Researcher: The target is the phosphate ABC transporter substrate-binding protein from Pseudoalteromonas.

Target sequence: MRAFIITCALYALLSAVAYGQEKIAVIVNKANPTQSLTTKQLVDLYMGRLIAFPSGEHAAPLDMQPDSLLREQFYQGLTKRPIGSINAYWSRVKFSGHAKPPLTMASSAEVIKRVREIDNAIGYVKLKEVTNDVKVVYTLVQ

Starting minibinder sequence: MLPRKERRKYFRYDVENRMYSDEEKQEMIDEYKRNYDPDISDEEALADVAYDQLDEIFHQYFGPNYYEEEQ

In silico complex, binder last:
Amino acid sequence: MRAFIITCALYALLSAVAYGQEKIAVIVNKANPTQSLTTKQLVDLYMGRLIAFPSGEHAAPLDMQPDSLLREQFYQGLTKRPIGSINAYWSRVKFSGHAKPPLTMASSAEVIKRVREIDNAIGYVKLKEVTNDVKVVYTLVQ
Amino acid sequence: MLPRKERRKYFRYDVENRMYSDEEKQEMIDEYKRNYDPDISDEEALADVAYDQLDEIFHQYFGPNYYEEEQ
């Protein structure tokens, strides 16, 4: 009985530590002069309200697939809104033509590749997936 | 909320494959100019209209007080 209780407590502690260490990085090209972005700037960029980096350069936001867990974690962590609200917003905005949604990528590897190749691209990946040929401008803790 | 001149820097309406016809966009521009500023360019008016429309939709889904009040 004590070993079971200790095992359950240890499992709970390991789960809490793993959860607290999982982070999402927002990345841009190394040549992009942007060093950091605020939560507000990122919400505005990803919801189509802001079209430019602080430099004035036009931003090209990248998104993950609609059914991606990473996408859900990113938008919910960033905006504090359920993913269903994000999807409903974009359905309304895209249908009416008020803004262009971020470009959907098939994988984190494609996000990193696009960010490496295009000066004004901005994307998100798990922090542990970041390579040294891109620049992190924001870290989201889930 | 940013001043209108600053907002125009951040939002550009991509109209190529939008549901609004050129005629519908011109009516939105003309209405905006009549109501707010008749002396701005069509491009400036369209940017303001596009910003206002998107801002309204955003707050319908995110709530009227989602962001802190601008200074």
């Amino acid at each position: 009985m004590r070993a079971f209780i200790i095992t359950c407590a240890l499992y709970a502690l390991l789960s809490a530590v793993a959860y607290g260490q999982e982070k999402i990085a927002v990345i841009v090209n190394k040549a992009n002069p942007t060093q950091s972005l605020t939560t507000k700037q990122l919400v505005d960029l990803y919801m189509g309200r802001l079209i430019a980096f602080p430099s004035g350069e036009h931003a090209a936001p990248l998104d993950m697939q609609p059914d991606s867990l990473l996408r859900e974690q990113f938008y919910q962590g960033l905006t504090k809104r359920p993913i269903g609200s994000i999807n409903a917003y974009w359905s309304r905005v895209k249908f009416s033509g008020h803004a262009k949604p971020p470009l959907t990528m098939a994988s984190s590897a494609e996000v990193i590749k696009r960010v490496r190749e295009i000066d004004n691209a901005i994307g998100y990946v798990k922090l542990k997936e970041v390579t040294n040929d891109v620049k992190v401008v924001y870290t989201l803790v889930q | 909320m940013l001043p209108r001149k600053e907002r125009r820097k951040y939002f550009r309406y991509d109209v190529e494959n939008r549901m609004y016809s050129d005629e519908e966009k011109q009516e939105m521009i003309d209405e905006y100019k009549r109501n707010y500023d008749p002396d701005i360019s069509d491009e400036e008016a369209l940017a303001d209209v596009a910003y206002d429309q998107l801002d309204e939709i955003f707050h319908q889904y995110f709530g009227p007080n989602y962001y802190e009040e601008e200074q």

Modeller: All structures and binding changes here are computed predictions, not measurements.

Researcher: The first design is Y10L/R18E/F62D. Binder Tyr10, in helix 1, touches target Leu50 and pairs backbones with Ile51. Binder Arg18 has no steady partner, while Phe62, in helix 3, sits among target Met47, Thr79, Arg81, Ile86 and Tyr89. What happens?

Modeller: The modelled interface deteriorates, and no reliable pose emerges. A carboxylate probably suits Phe62's largely nonpolar surroundings poorly, though any of the changes could contribute.

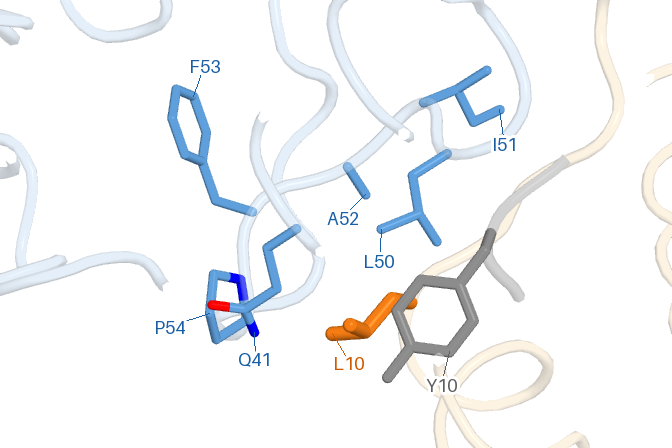
Y10L near target Leu50, Ile51 and Pro54, with the old side chain gray, the new one orange and target residues blue. The close-ups each come from a single predicted structure, whose polar contacts are dashed; only those that persist from model to model count as bonds in the text.

Researcher: What about Y13F/L54D/F58N? The binder's loop residue Tyr13 hydrogen-bonds to the target's Gly97 backbone. Its helix 3 residues Leu54 and Phe58 both lie against target Arg49 and Tyr89, the leucine also reaching Val93 and the phenylalanine Val43 and Met47.

Modeller: This is predicted to impair binding severely. The new contacts are uncertain, but two short polar side chains would likely cover that hydrophobic patch badly.

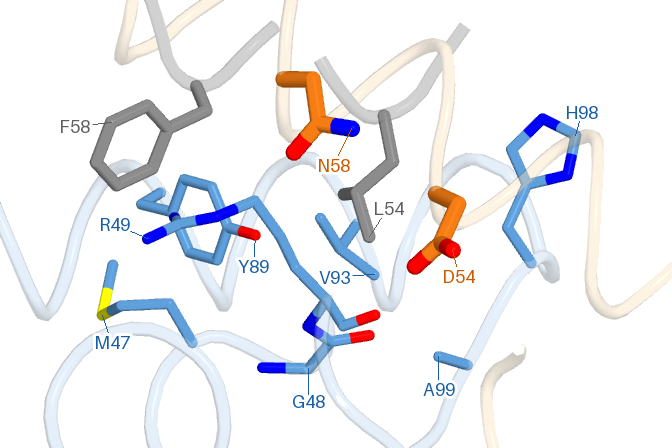
L54D/F58N near target Met47, Arg49, Tyr89 and Val93.

Researcher: And Y51L/I57N/F62Y, all in helix 3? Binder Tyr51 grazes target Arg49, binder Ile57 meets target Tyr89, Arg92 and His98, and binder Phe62 sits by target Met47.

Modeller: The modelled interface deteriorates sharply, leaving no trustworthy pose. Losing isoleucine's nonpolar surface or crowding a hydroxyl into position 62 could be responsible.

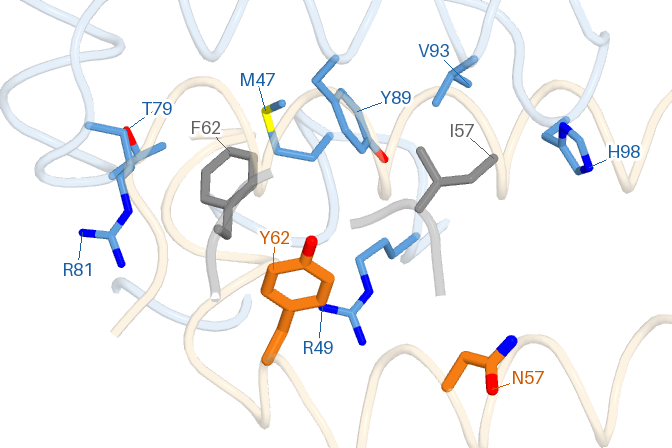
F62Y/I57N laid onto the earlier design's pose, near target Met47, Arg81, Tyr89 and His98.

Researcher: How does Q53S fare? Binder Gln53, in helix 3, rests on target His98 and hydrogen-bonds to it.

Modeller: It is predicted to impair binding, so the start remains the current lead. The pose is unresolved, but serine is plausibly too short to reach the histidine.

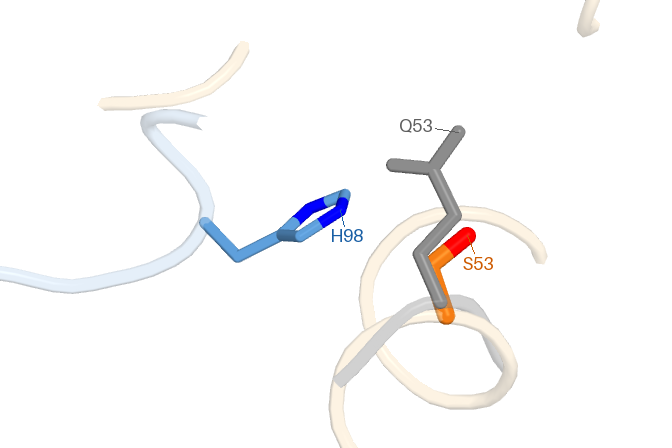
Q53S beside target His98.

Researcher: Next is F11Y. The binder's loop residue Phe11 leans on target Arg49.

Modeller: The modelled interface improves, making this the current lead. Tyr11 keeps that contact, touches target Leu50 and hydrogen-bonds to Asp44, while binder Arg12 gains a backbone bond with target Arg49. The hydroxyl may help seat the loop.

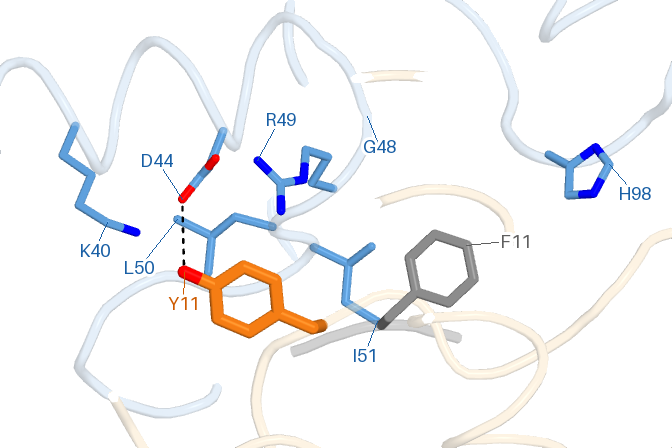
F11Y near target Asp44, Arg49 and Leu50.

Researcher: What does Y13F/Y20N/Y66E do in the binder's loops? Tyr13 now touches target Ile51, and binder Tyr20 has no steady partner. Binder Tyr66 contacts target Val43, Thr79 and Arg81, hydrogen-bonding to the Thr79 backbone.

Modeller: Together they are predicted to impair binding. None of the new residues holds a target contact, and binder Tyr67 loses its bond to target Asp44. Removing the Tyr66 ring is a plausible cause, but it is not isolated.

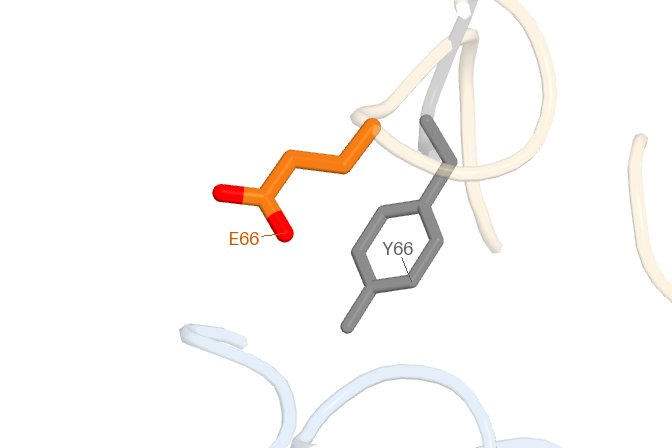
Y66E, with the old binder laid onto the new pose and no target residue close enough to draw.

Researcher: Consider Y10W/F58L/Y66F. Binder Tyr10 now rests on target Pro54 and Gly56, binder Phe58 covers the patch around target Met47, and binder Tyr66 bonds to target Thr79.

Modeller: The modelled interface deteriorates greatly. With no dependable pose, the bulkier ring at 10, smaller side chain at 58 and missing hydroxyl at 66 all remain suspects.

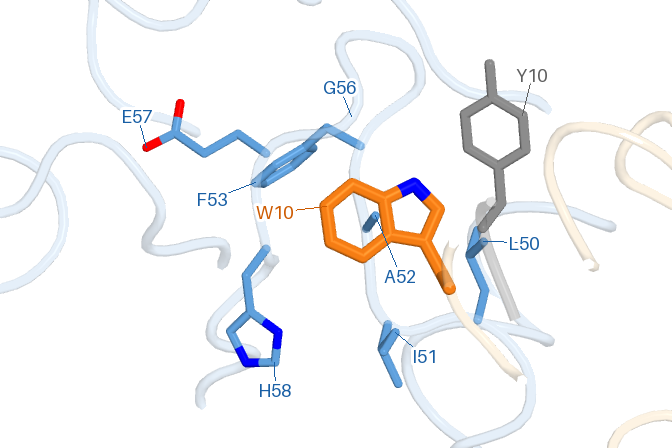
Y10W near target Leu50, Ile51, Phe53 and Gly56.

Researcher: And Y36F/D55N/Y67D? Binder Tyr36, in helix 2, has no steady contact, and Asp55, in helix 3, forms a salt bridge with target Arg49. The binder's loop residue Tyr67 touches target Lys40 and Val43 and hydrogen-bonds to Asp44 and Arg49.

Modeller: Predicted binding is about the same, so the current lead stays. Asn55 hydrogen-bonds to target Arg49. Binder Asp67 forms salt bridges with target Lys40 and Arg49 but approaches the like-charged Asp44. Gains and losses may cancel.

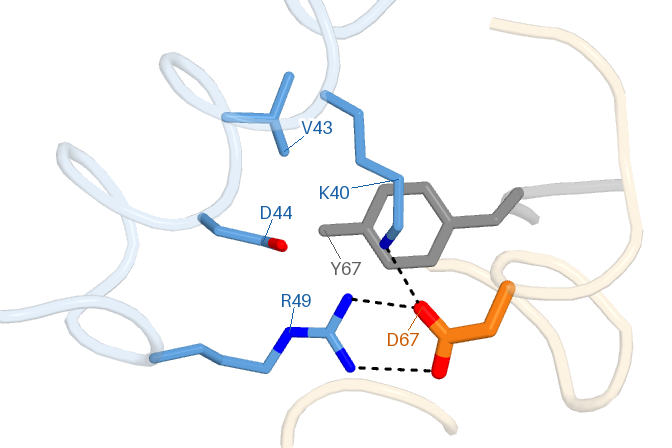
Y67D among target Lys40, Val43, Asp44 and Arg49.

Researcher: What of E16D? The binder's loop residue Glu16 makes a backbone-to-backbone hydrogen bond with target Gly97.

Modeller: The modelled interface holds level, and the change is not kept. Asp16 retains the bond and rests on the glycine, presumably because a backbone bond depends little on side-chain length.

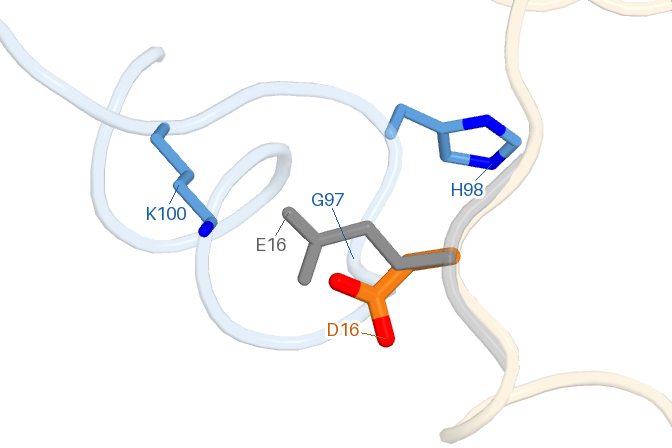
E16D near target Gly97, His98 and Lys100.

Researcher: What about Y10W alone? Binder Tyr10 pairs backbones with target Ile51 and lies on Pro54 and Gly56.

Modeller: It is predicted to impair binding greatly. Trp10 keeps the backbone bond and touches target Leu50, Ala52, Phe53 and Pro54, but binder Arg12 loses its backbone bond to target Arg49. The larger ring may displace the adjoining loop, and could suffice to explain the Y10W/F58L/Y66F result.

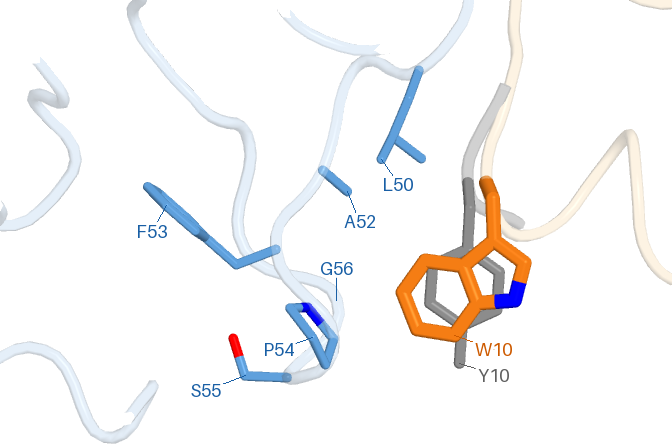
Y10W beside target Leu50, Ala52, Phe53 and Pro54.

Researcher: And K9M? Binder Lys9, in helix 1, only brushes target Ala52.

Modeller: The modelled interface deteriorates. Met9 finds no steady partner, and binder Arg12 and Arg18 lose contact with target Ala99 and Lys94, respectively. Position 9's own contacts do not explain this.

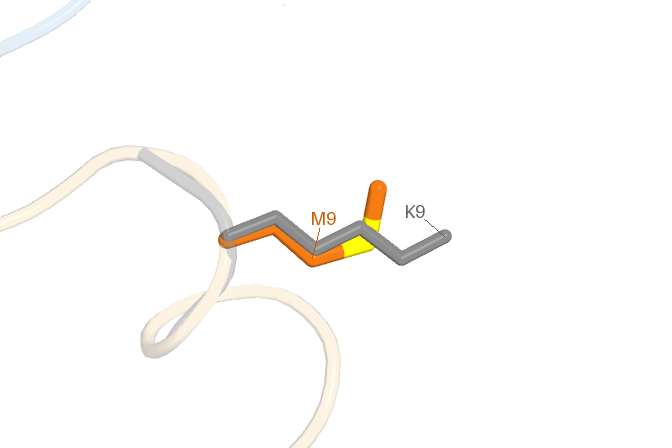
K9M, with no target residue close enough to draw.

Researcher: Take R12N/E16P/M19Q, in the loop after helix 1. Binder Arg12 pairs backbones with target Arg49 and touches Ala99, binder Glu16 bonds to target Gly97, and binder Met19 rests on target Ser96.

Modeller: This is predicted to improve binding greatly and becomes the current lead. Asn12 keeps the backbone pairing, touches target Arg49 and Ile51, and hydrogen-bonds to the Gly48 and His98 backbones. Binder Pro16 lies against target Gly97 and His98, and binder Gln19 stays on target Ser96, although binder Tyr11 loses its bond to target Asp44. Asparagine may bridge two target loops while proline stiffens the binder's own.

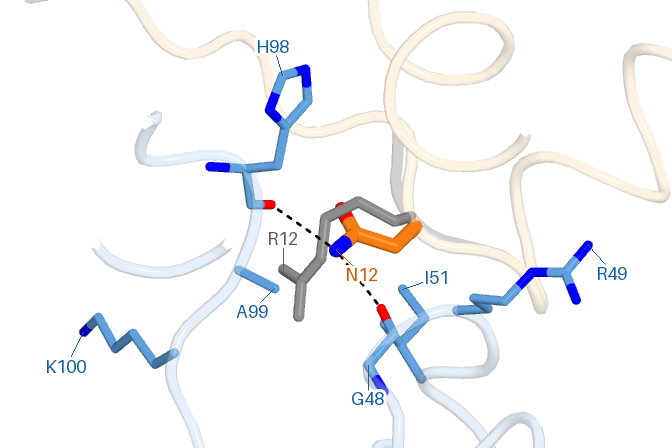
R12N near target Gly48, Arg49, Ile51 and His98.

Researcher: What if Q19M restores methionine where binder Gln19 touches target Ser96?

Modeller: Predicted binding hardly moves, and glutamine stays. Methionine makes the same contact, suggesting that the preceding gain comes mainly from the other changes.

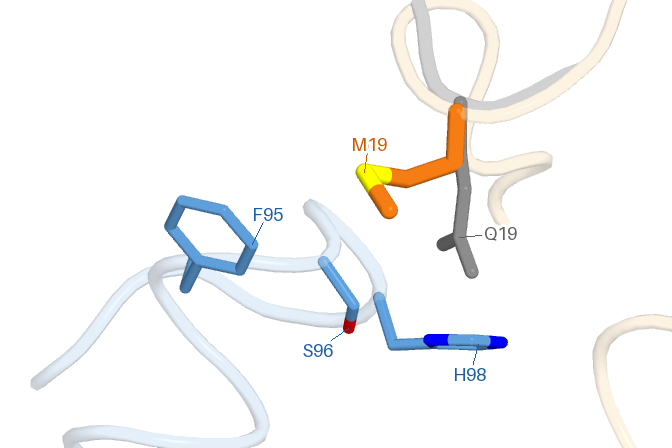
Q19M near target Phe95, Ser96 and His98.

Researcher: And the reversal P16E, where binder Pro16 meets target Gly97 and His98?

Modeller: Here the modelled interface deteriorates. Glu16 holds no steady contact, and binder Gln53 and Leu54 stop packing against target His98, although binder Tyr11 regains target Asp44. Proline therefore seems to contribute, perhaps by shaping the loop.

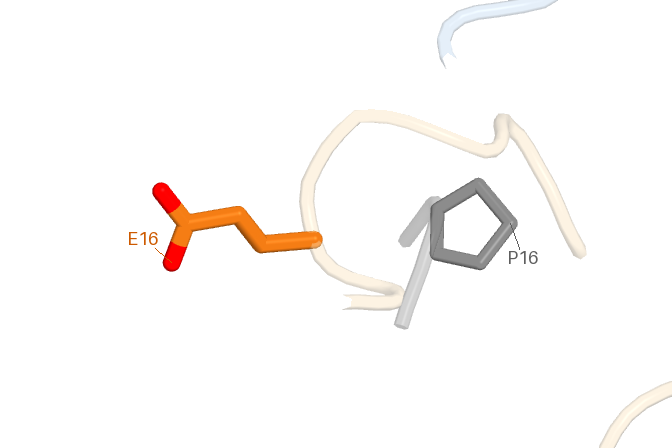
P16E, with the old binder laid onto the new pose and no target residue within drawing range.

Researcher: How about R18L? The binder's loop residue Arg18 has no lasting target contact.

Modeller: The modelled interface is essentially unchanged, and so is the current lead. Leu18 only skims target Phe95 and Ser96, probably too lightly to matter.

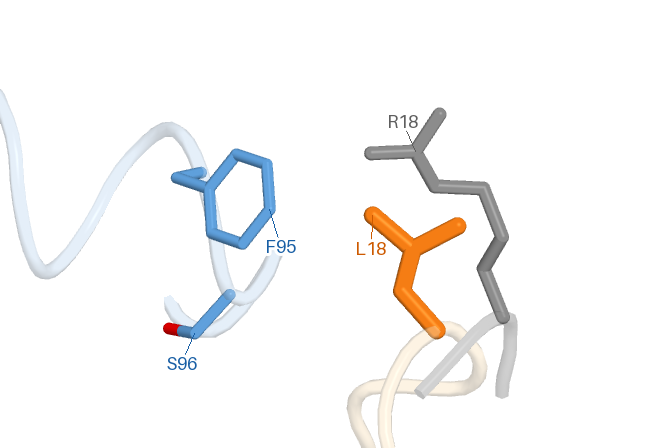
R18L near target Phe95 and Ser96.

Researcher: And Y67H? Binder Tyr67 now touches target Lys40 and hydrogen-bonds to Asp44.

Modeller: Predicted binding stays level, so the change is not adopted. His67 preserves those contacts and adds target Val43, so one polar ring apparently substitutes for another.

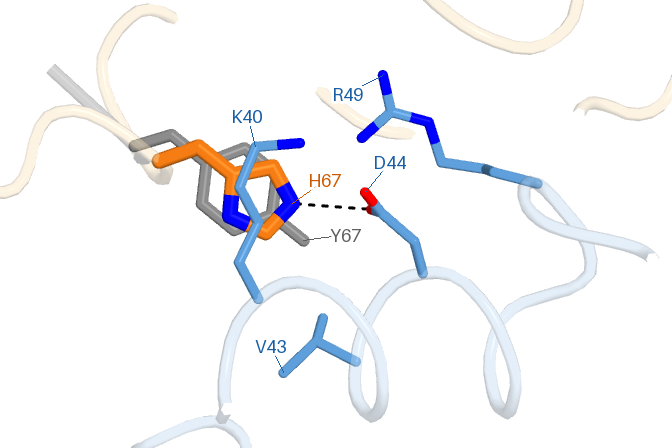
Y67H among target Lys40, Val43, Asp44 and Arg49.

Researcher: What comes of R18L/M28L/Y67D? Binder Arg18 and Met28, the latter in helix 2, lack steady contacts, while Tyr67 meets target Lys40 and Asp44.

Modeller: The modelled interface improves, and this becomes the current lead. Asp67 forms salt bridges with target Lys40 and Arg49, despite nearby Asp44. Binder Leu18 and Ile57 settle against target His98 as binder Pro16 loses its contacts. R18L alone and Y67D in another combination make little difference, so the gain may depend on their context or on M28L.

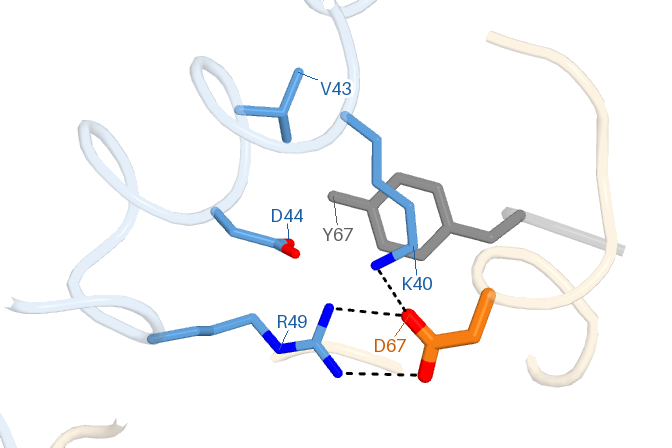
Y67D beside target Lys40, Val43, Asp44 and Arg49.

Researcher: And Y10G/N12A/Q19K? Binder Tyr10 lies on target Pro54 and Gly56, binder Asn12 bonds to target Gly48 and Arg49, and binder Gln19 pairs backbones with target Ser96.

Modeller: These changes are predicted to impair binding. Backbone pairing survives at each position, but Gly10 and Ala12 give up their predecessors' packing and side-chain hydrogen bonds, the likeliest cost. Binder Lys19 keeps glutamine's contacts.

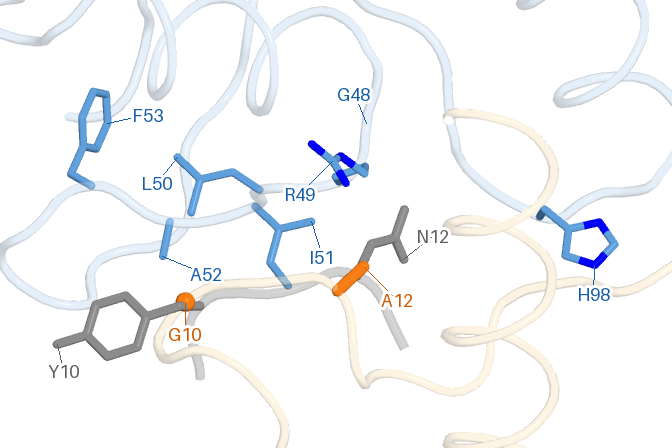
Y10G/N12A near target Gly48, Arg49, Ile51 and Ala52.

Researcher: Which design is best overall?

Modeller: The one carrying F11Y/R12N/E16P/R18L/M19Q/M28L/Y67D. It has a confidently modelled interface and is predicted to improve binding greatly over the start.

Its sequence: MLPRKERRKYYNYDVPNLQYSDEEKQELIDEYKRNYDPDISDEEALADVAYDQLDEIFHQYFGPNYDEEEQ

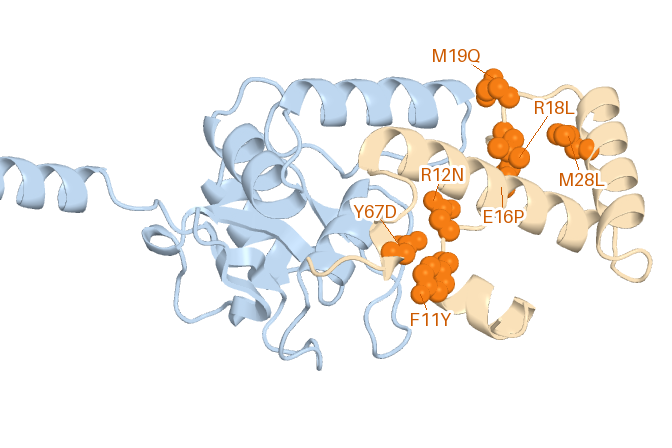
The whole final complex, with the target pale blue, the binder pale orange and side chains that differ from the start as orange spheres.

Researcher: What does this target want from a binder?

Modeller: The predictions favor a hydrophobic face on helix 3, with binder Leu54, Ile57, Phe58 and Phe62 covering target Val43, Met47, Tyr89 and Val93. Designs with polar replacements there fare poorly, though each carries other changes too. Alongside that face, binder position 53 prefers glutamine to serine against target His98.

Along the target's loops, they favor tyrosine at binder positions 10 and 11, proline at 16, and probably asparagine at 12 to bond with exposed backbone. Binder position 67 accepts a polar ring, or an aspartate facing target Lys40 and Arg49, while binder positions 18 and 19 are fairly tolerant. The predictions argue against tryptophan at 10 and methionine at 9 and, less directly, against stripping the side chains from 10 and 12 or the ring from 66.